Side-chain preferences of a nanobody designed against a gammaproteobacterial thioesterase superfamily protein

The surface covered by the nanobody lay on a thioesterase superfamily protein from Gammaproteobacteria. It comprised a loop near the amino terminus, a helix bearing both aliphatic and polar side chains, and the aromatic-rich loop following that helix. All structures and binding effects described here were predicted by computation, and none is an experimental finding.

Target sequence: MTSDDKIPAGFHLVEAAPGFDVHMGNIYIKEAGEKKVLGFRVQDYHLNKAGTCHGGVLTYLADMQLVAVQDQISSNNFHFPTKNLDIDFIAPVPRGAWLEIEADLVRETKGTLYSHAVMKVDDRIVVRTTACYHIAQ

Starting nanobody sequence: QVQLVESGGGLVQAGGSLRLSCTASGRNFNPSAMAWFRQAPGKEREFLATVDWEDGRTYYMDSVKGRFTISRDKGKNTVYLQMDSLKPEDTAVYYCTADPNLSGLYLYWGQGTQVTVSS

Folding the sequences together gives this model.
């Protein structure tokens, strides 16, 4: 029985090419007005030795905040390499948790995107993060 | 916003060839990668191939390697899928997709173009 049987209503799988992102696990997306919410199920292979979600996995998911705000970006360029990622690990994330990533585009300049996001488990914030992405010309 | 438009689909006999094209609207189209997926009736979407937009490096699923070739033309904002030695099991809707960042996730999708391979 896969964890897909427990995916909350409204979430759909985001397609990825084979490789790193597939090995990290399925990312889901839900439309919430003009925003997207990302979803991710913590699996056993994501755990650190303390039995909670590894900070590296949460770091990967924090970088994905760009995905959640993609439709808010007005630039026609699609190359936004990460310049800065700041992450506060607020609470441990248990085995089997359903993470929801909620992000906002804070500002788009000619050369830079600024965003922030939170990750929630059962409506409790477990990660707070900010990011800057370069707008490649 | 970015629009992806596929073309070149149609009916072709088994053993034949077909070239799909996908053109992006906008002057500053510069994704991280473009890819092709397909979906046959009653099946899940299947990743086929991707091309890195900047350097043209490619990757193929084993099921199509040697028969399909992905390429891109940055000057025309276009990605191609050359399909050779087509089989009836290649019948599907083919989708052009784009990864707009280094996420490895394909967020922008065209409407799809039907390819039908008759025996």
């Amino acid at each position: 029985m896969t964890s897909d049987d427990k995916i909350p209503a409204g979430f759909h799988l985001v397609e990825a090419a084979p490789g790193f992102d597939v090995h990290m696990g399925n990312i889901y997306i839900k439309e919430a007005g003009e925003k997207k919410v990302l979803g991710f199920r913590v699996q056993d292979y994501h755990l650190n030795k303390a039995g909670t979600c590894h900070g590296g996995v949460l770091t990967y998911l924090a970088d994905m905040q760009l995905v959640a705000v993609q439709d808010q970006i007005s630039s026609n360029n699609f190359h936004f390499p990460t310049k800065n990622l700041d992450i506060d690990f607020i609470a441990p994330v248990p085995r089997g948790a359903w993470l929801e990533i909620e992000a906002d585009l804070v500002r788009e300049t000619k050369g830079t995107l600024y965003s922030h996001a939170v990750m929630k488990v059962d409506d409790r914030i477990v990660v707070r993060t900010t990011a800057c992405y370069h707008i490649a010309q | 916003q970015v629009q992806l438009v596929e073309s070149g689909g149609g009916l072709v006999q088994a053993g034949g060839s077909l070239r799909l094209s996908c053109t992006a609207s906008g002057r500053n189209f510069n994704p991280s990668a473009m890819a092709w997926f397909r979906q046959a009736p009653g099946k899940e979407r299947e990743f086929l191939a991707t091309v890195d937009w900047e350097d043209g490096r490619t990757y193929y699923m084993d099921s199509v390697k040697g028969r399909f070739t992905i390429s891109r033309d940055k000057g025309k904002n276009t990605v191609y899928l050359q399909m050779d030695s087509l089989k009836p099991e290649d019948t599907a809707v083919y989708y052009c997709t784009a990864d707009p960042n280094l996420s490895g996730l394909y967020l922008y999708w065209g409407q799809g173009t039907q390819v039908t391979v008759s025996s």

Residues were numbered sequentially along each chain, not by an antibody convention, and all substitutions were in the binder. Initially, its third complementarity-determining region (CDR3) spanned the site, touching target residues Val14 to Ala17, the helix from Met64 to Gln70, and the loop around Phe78. CDR1 also met the target's Phe78 and His79, while CDR2 and the framework lay against its Glu15, Ala17 and Pro18. Each variant was made from the running best, at first the starting design, and only variants that improved on it were carried forward.

(1) Of the running best and the P100K/Y108T variant, the better predicted binder was the running best. Binder Pro100 and Tyr108 had both rested against target Phe78, with hydrogen bonds to target His79 and Gln70, respectively. Threonine was probably too short to replace the tyrosine, but the variant could not be placed reliably on the target, so its contacts remained unknown.

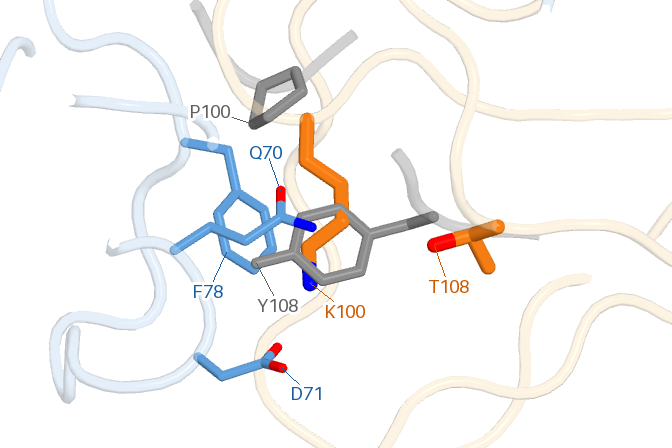
P100K and Y108T are shown with target Gln70, Asp71 and Phe78, with old side chains in gray, new ones in orange and target residues in blue. The close-ups each come from a single predicted structure, whose polar contacts are dashed; the text counts only contacts that most of the models share.

(2) The binder with N30R and L102Q was expected to bind more avidly than the running best, and replaced it. Binder Arg30 only grazed target Asn76 and Phe78, giving up the asparagine's backbone hydrogen bond to His79, and binder Pro31 left Phe78. Whereas Leu102 had touched target Pro81, Gln102 lay against His79 and hydrogen-bonded to it. An amide may have suited this polar ring, although neither substitution was tested alone.

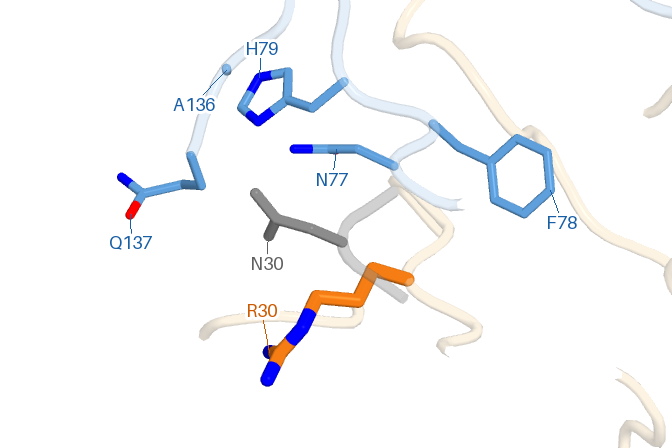
N30R is shown with target Asn77, Phe78 and His79.

(3) Upon N101L and L105K, the complex was predicted to form less readily. Leu101 still touched target Leu66 and Phe80 but lacked the asparagine's hydrogen bonds to Gln70 and the Phe78 backbone. Lys105 gained a salt bridge to target Asp21 and a hydrogen bond to Tyr60, while losing the leucine's contact with Val67. These polar gains may not have offset the lost bonds and the cost of placing a charge among nonpolar residues.

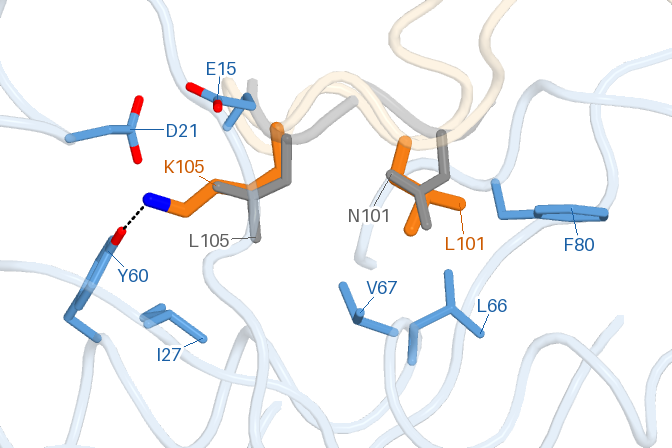
L105K and N101L are shown with target Asp21, Tyr60, Leu66 and Phe80.

(4) Between the running best and the Y59S/L105F/Y106T variant, the predictions favored the running best by far. Binder Tyr59 had covered target Pro18, Leu105 had met target Val14 and Val67, and Tyr106 had lain along target Glu15 to Ala17. No dependable arrangement emerged for the variant, which may have suffered from losing aromatic cover on that loop or from crowding at position 105.

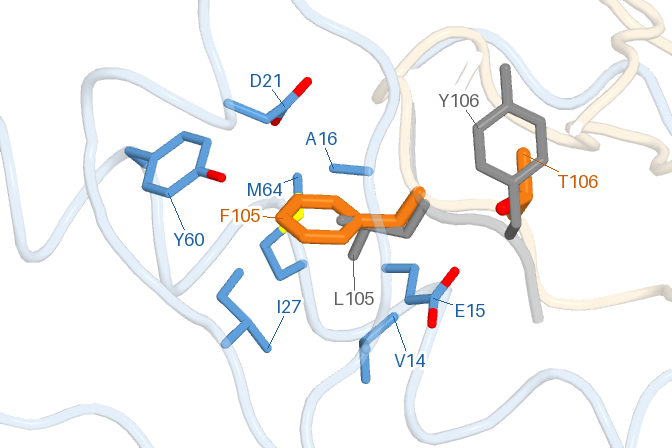
L105F and Y106T are shown with target Val14, Glu15, Ala16 and Met64.

(5) With F29S, S32F and S103H, the nanobody was predicted to bind more avidly, and it became the running best. Binder positions 29 and 32 had lacked stable contacts, but the Ser29 backbone now bonded to target Asn76, and Phe32 met target Phe78 and His79. His103 replaced a marginally engaged serine, contacting target Asp63, Met64, Leu66 and Val67 and hydrogen-bonding to the Asp63 backbone. The rings plausibly filled unused space, outweighing the loss of binder Gln102's hydrogen bond to His79.

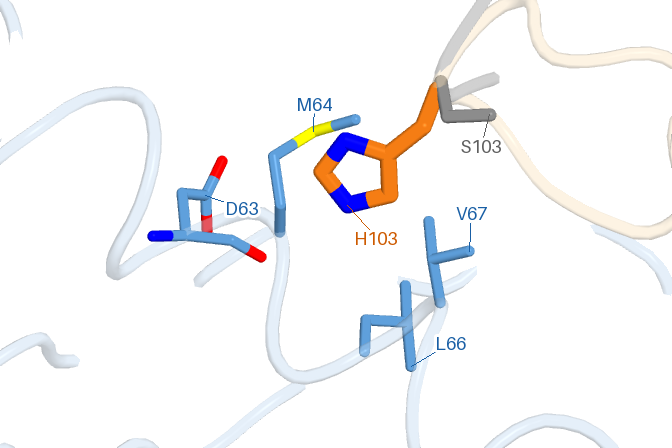
S103H is shown with target Asp63, Met64, Leu66 and Val67.

(6) Upon P100R, N101Q, G104D and L107M, the complex was expected to form far less readily. Binder Pro100, Asn101 and Leu107 had all engaged target Gln70, while Gly104 had paired with the backbone of target Ala17. Larger side chains and new charges may have distorted CDR3, but the modelled complex was too uncertain to show this.

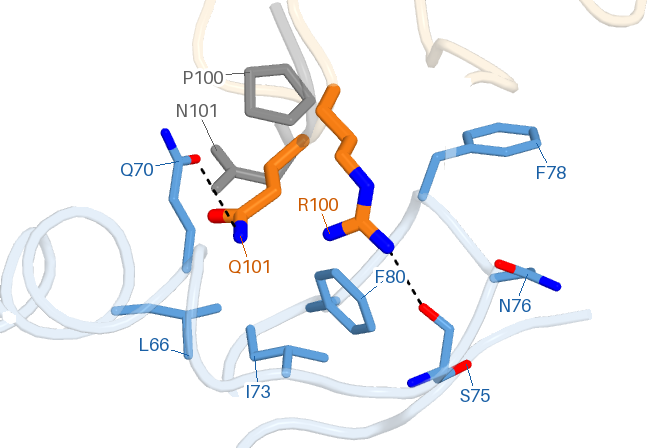
N101Q and P100R are shown with target Leu66, Gln70, Phe78 and Phe80.

(7) Of the running best and the F32L/Y59F/L107F variant, the former was much the better predicted binder. The substitutions removed the ring facing target Phe78 and His79, deleted a hydroxyl from the ring on target Pro18, and enlarged the leucine touching target Val67 and Gln70. Without a credible binding geometry, lost aromatic packing could not be distinguished from crowding at the helix.

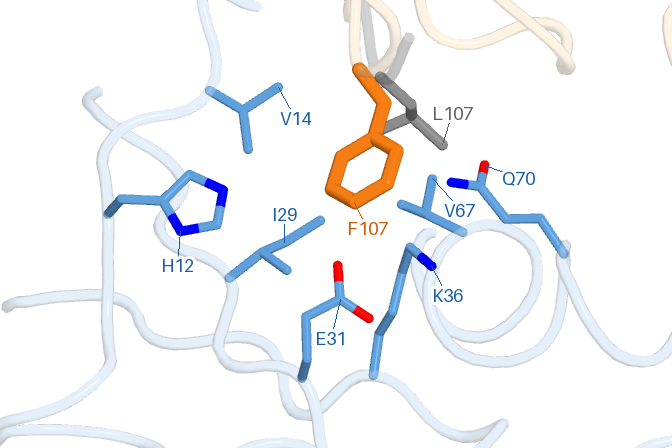
L107F is shown with target Val14, Ile29, Lys36, Val67 and Gln70.

(8) The binder with N28L and L105V was expected to bind less avidly than the running best. Asn28 had hydrogen-bonded to target Ile73 and Asn76, whereas leucine found no lasting partner. Val105 retained target Val14, Met64 and Val67 but no longer reached Ala16 or Ile27. Despite some gains elsewhere in CDR3, either the lost bonds or a less completely filled hydrophobic patch could have explained the decline.

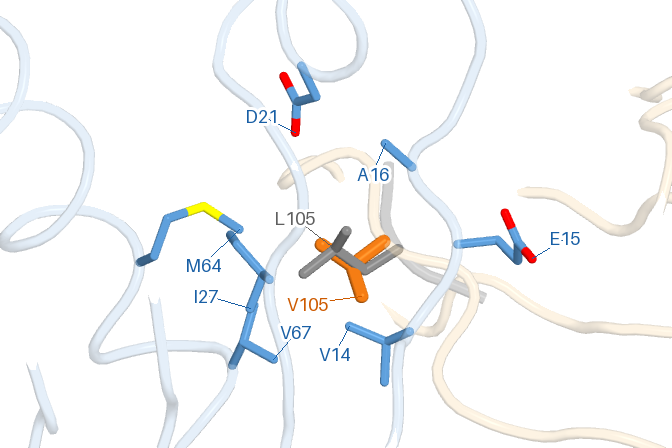
L105V is shown with target Val14, Ala16, Ile27, Met64 and Val67.

(9) Upon A33L, D52I, P100K and Y106F, the complex was predicted to form more readily, and these substitutions were retained. Binder positions 33 and 52 had no stable target contact before or after. Lys100 kept the proline's contact with target Gln70, and Phe106 kept the tyrosine's contacts with target Glu15 to Ala17, suggesting a dispensable hydroxyl. The benefit may have been indirect, since binder Leu107 gained target Val14 and Lys36, and binder Tyr108 bonded to Gln70. Tolerance of lysine here cast suspicion on Y108T in variant 1, although the backgrounds differed.

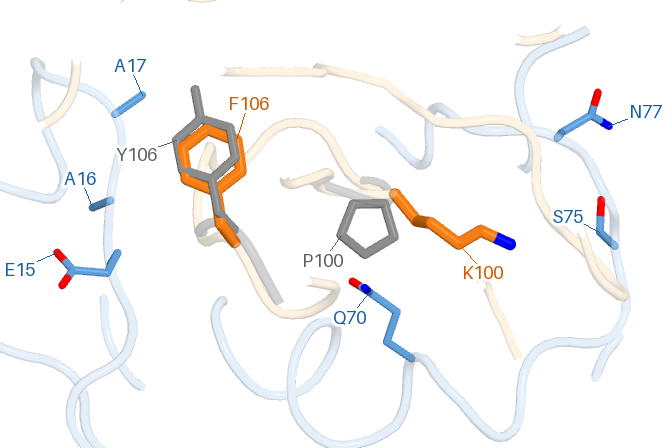
Y106F and P100K are shown with target Glu15, Ala16, Ala17 and Gln70.

(10) Between the running best and the N28F/R30F/F32H variant, the stronger computed binder was the running best. Phe28 lost the asparagine's contacts with target Ile73 and Ser74. Phe30 still touched target Asn76, but binder positions 29 and 30 no longer hydrogen-bonded to it, and His32 retained target Phe78 without His79. The polar part of this target loop appeared to favor hydrogen bonding over added aromatic bulk.

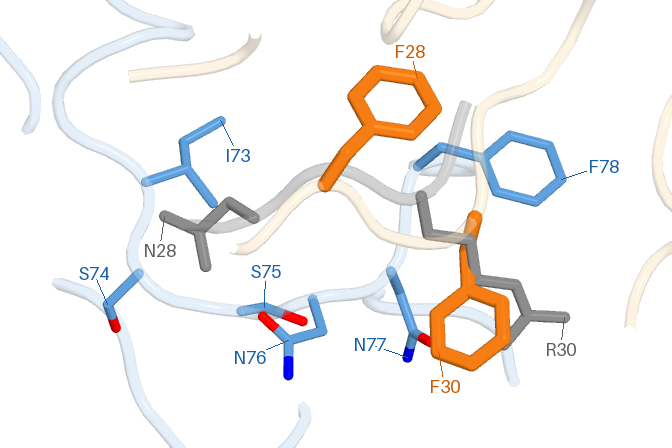
R30F and N28F are shown with target Ile73, Ser74, Asn76 and Phe78.

(11) With Y59W, G104R, F106L and L107M, the nanobody was predicted to bind far less avidly. Trp59 only skimmed target Pro18, which tyrosine had covered, and binder Gln102 lost target His79. However, Leu106 and Met107 preserved their predecessors' contacts, and Arg104 kept the backbone pairing with target Ala17 while adding a bond to Pro18. The contacts did not account for so large a decline.

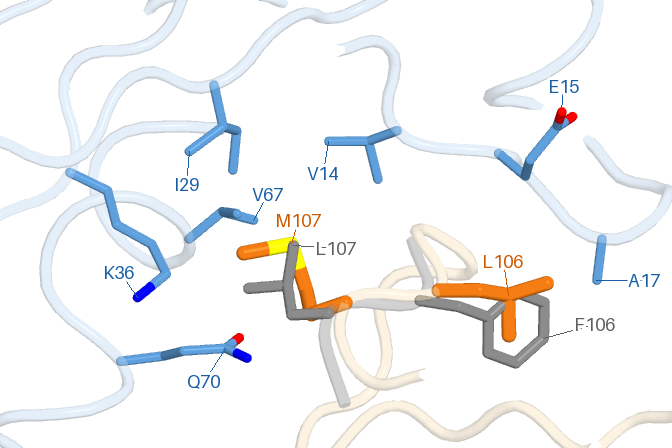
L107M and F106L are shown with target Val14, Glu15, Ala17, Ile29 and Lys36.

(12) Upon N28Y, R30H and E54V, the modelled complex formed less readily. Tyr28 kept a hydrogen bond to the backbone of target Ile73 and added one to Asp71, but left Ser74. Val54 touched target Phe78 as glutamate had. His30 made only glancing contact with target Asn76 and Phe78, and the backbone bonds from binder positions 29 and 30 to Asn76 disappeared, suggesting a loosened CDR1.

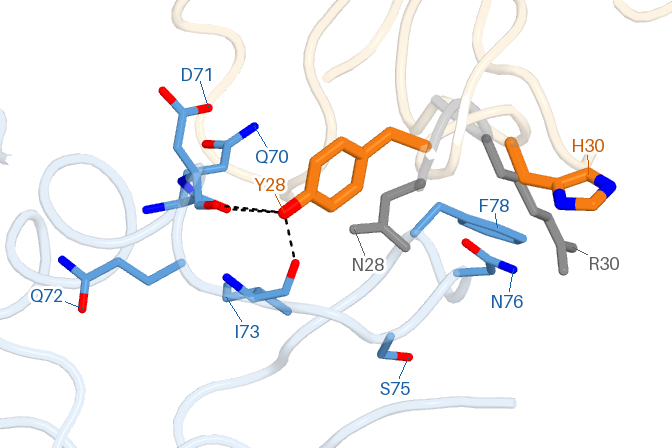
N28Y and R30H are shown with target Asp71, Ile73, Asn76 and Phe78.

(13) Of the running best and the P31S/W53M/E54I/D99A variant, the better predicted binder was the variant, which was carried forward. Met53 reached target Phe78, where tryptophan had made no stable contact, and Ile54 offered that ring a hydrocarbon in place of a charged glutamate. Ser31 remained peripheral, and Ala99 lost only a faint contact with target Gln70. Binder Lys74 also met Phe78, Arg30 gained target Asn77, and His103 bonded to target Asp63. A more nonpolar enclosure of Phe78 was a plausible explanation, though no substitution was isolated.

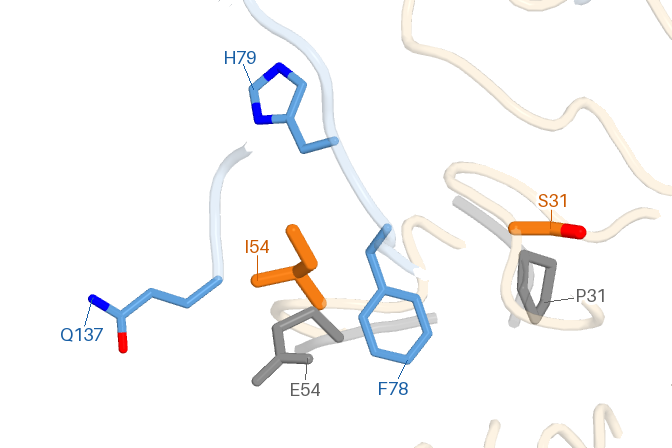
E54I and P31S are shown with target Phe78, His79 and Gln137.

(14) The binder with S31N and Y108H was expected to bind less avidly than the running best. Position 31 only brushed target Phe78 with either residue. Tyr108 had hydrogen-bonded to target Asp71, which the shorter histidine scarcely reached. This loss probably contributed, alongside those of the salt bridge from binder Arg45 to target Glu15 and the contact of binder Met53 with Phe78.

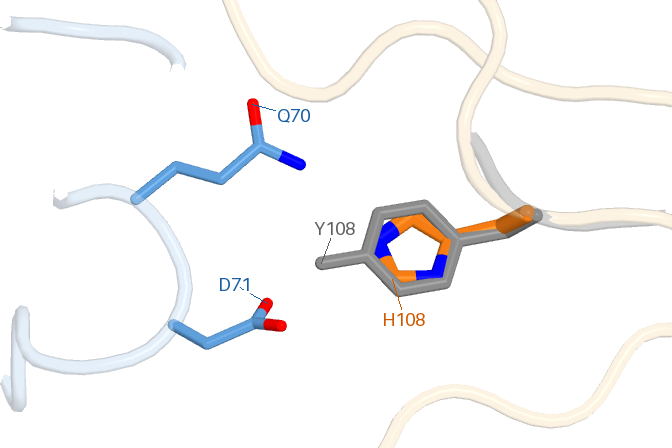
Y108H is shown with target Gln70 and Asp71.

(15) Upon N28D, F32A and Y59N, the complex was predicted to form far less readily. Asp28 lost the hydrogen bonds to the backbone of target Ile73 and Ser74, consistent with a carboxylate being unable to donate them. Ala32 retained target Phe78 but not His79, and Asn59 hardly reached target Pro18. Both ends of the interface thus appeared to loosen together.

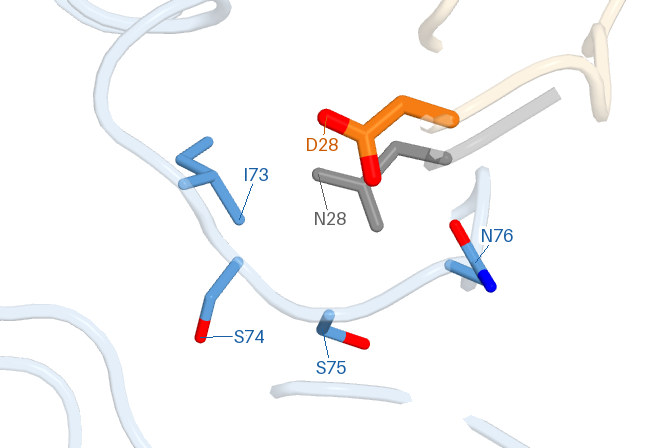
N28D is shown with target Ile73, Ser74, Ser75 and Asn76.

(16) Between the running best and the S29I/F32N/F106W/L107Y variant, predicted binding strongly favored the running best. Binder Ser29 and Phe32 had held the target loop at Asn76, Phe78 and His79. Phe106 had lined target Glu15 to Ala17, and Leu107 had met target Val14, Ile29 and Lys36. The variant's placement was unreliable, leaving the lost CDR1 ring and overcrowding in CDR3 as conjectural causes.

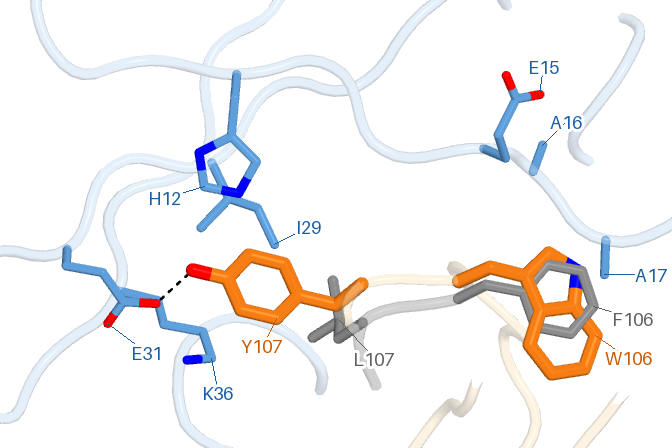
L107Y and F106W are shown with target Glu15, Ala16, Ala17, Ile29 and Lys36.

(17) With S29T and R30K, the nanobody was expected to bind less avidly than the running best. Ser29 and Arg30 had both hydrogen-bonded to target Asn76, and the arginine had also lain against Asn77 and Phe78, but their replacements merely grazed Asn76. Binder Ser31 and Leu33 gained contacts while Phe32 and Met53 lost theirs, suggesting that even these conservative substitutions shifted CDR1.

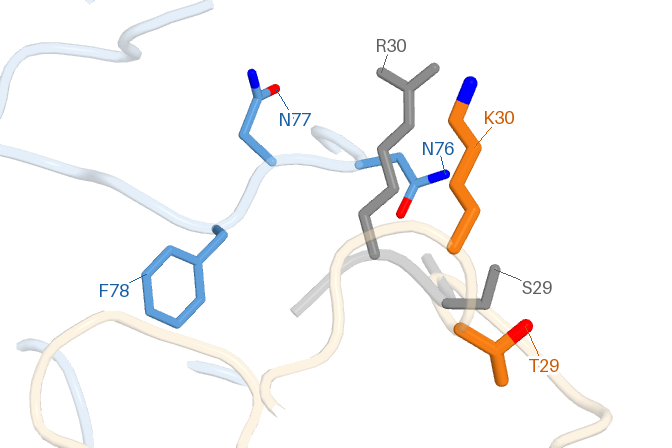
R30K and S29T are shown with target Asn76, Asn77 and Phe78.

The best design overall was variant 13, which included the substitutions of variants 2, 5 and 9 and was predicted to bind far better than the starting nanobody, with a confidently modelled interface.

Final sequence: QVQLVESGGGLVQAGGSLRLSCTASGRNSRSFLMAWFRQAPGKEREFLATVIMIDGRTYYMDSVKGRFTISRDKGKNTVYLQMDSLKPEDTAVYYCTAAKNQHGLFLYWGQGTQVTVSS

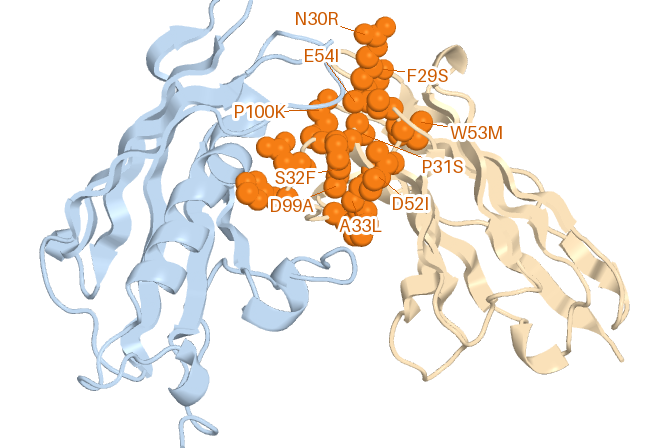
The final complex is shown with the target in pale blue, the binder in pale orange and side chains differing from the start as orange spheres.

Taken together, the predictions favored a CDR3 fitted closely to the target's helix and amino-terminal loop. This meant histidine at binder position 103 against target Asp63 to Val67, leucines at 105 and 107 on the patch around target Val14, and Gly104 and Phe106 paired with the target backbone. Binder Asn101 and Tyr108 supplied hydrogen bonds to target Gln70 and Asp71, while binder Tyr59 covered target Pro18. At the opposite loop, the predictions favored hydrogen bonding from binder Asn28, Ser29 and Arg30 to target Ile73, Ser74 and Asn76, with the binder's nonpolar Phe32, Met53 and Ile54 around target Phe78.

Because substitutions always came in groups, these preferences remained inferences. Every variant that replaced binder Tyr59 or Leu107 fared far worse, and every one that replaced Asn28, Arg30, Phe32, Asn101, Gly104, Leu105 or Tyr108 lost ground. The predictions therefore argued against resizing the fitted leucines, shrinking the aromatic contacts, adding charge at binder positions 104 and 105, or trading the hydrogen bonds of CDR1 for hydrophobic bulk.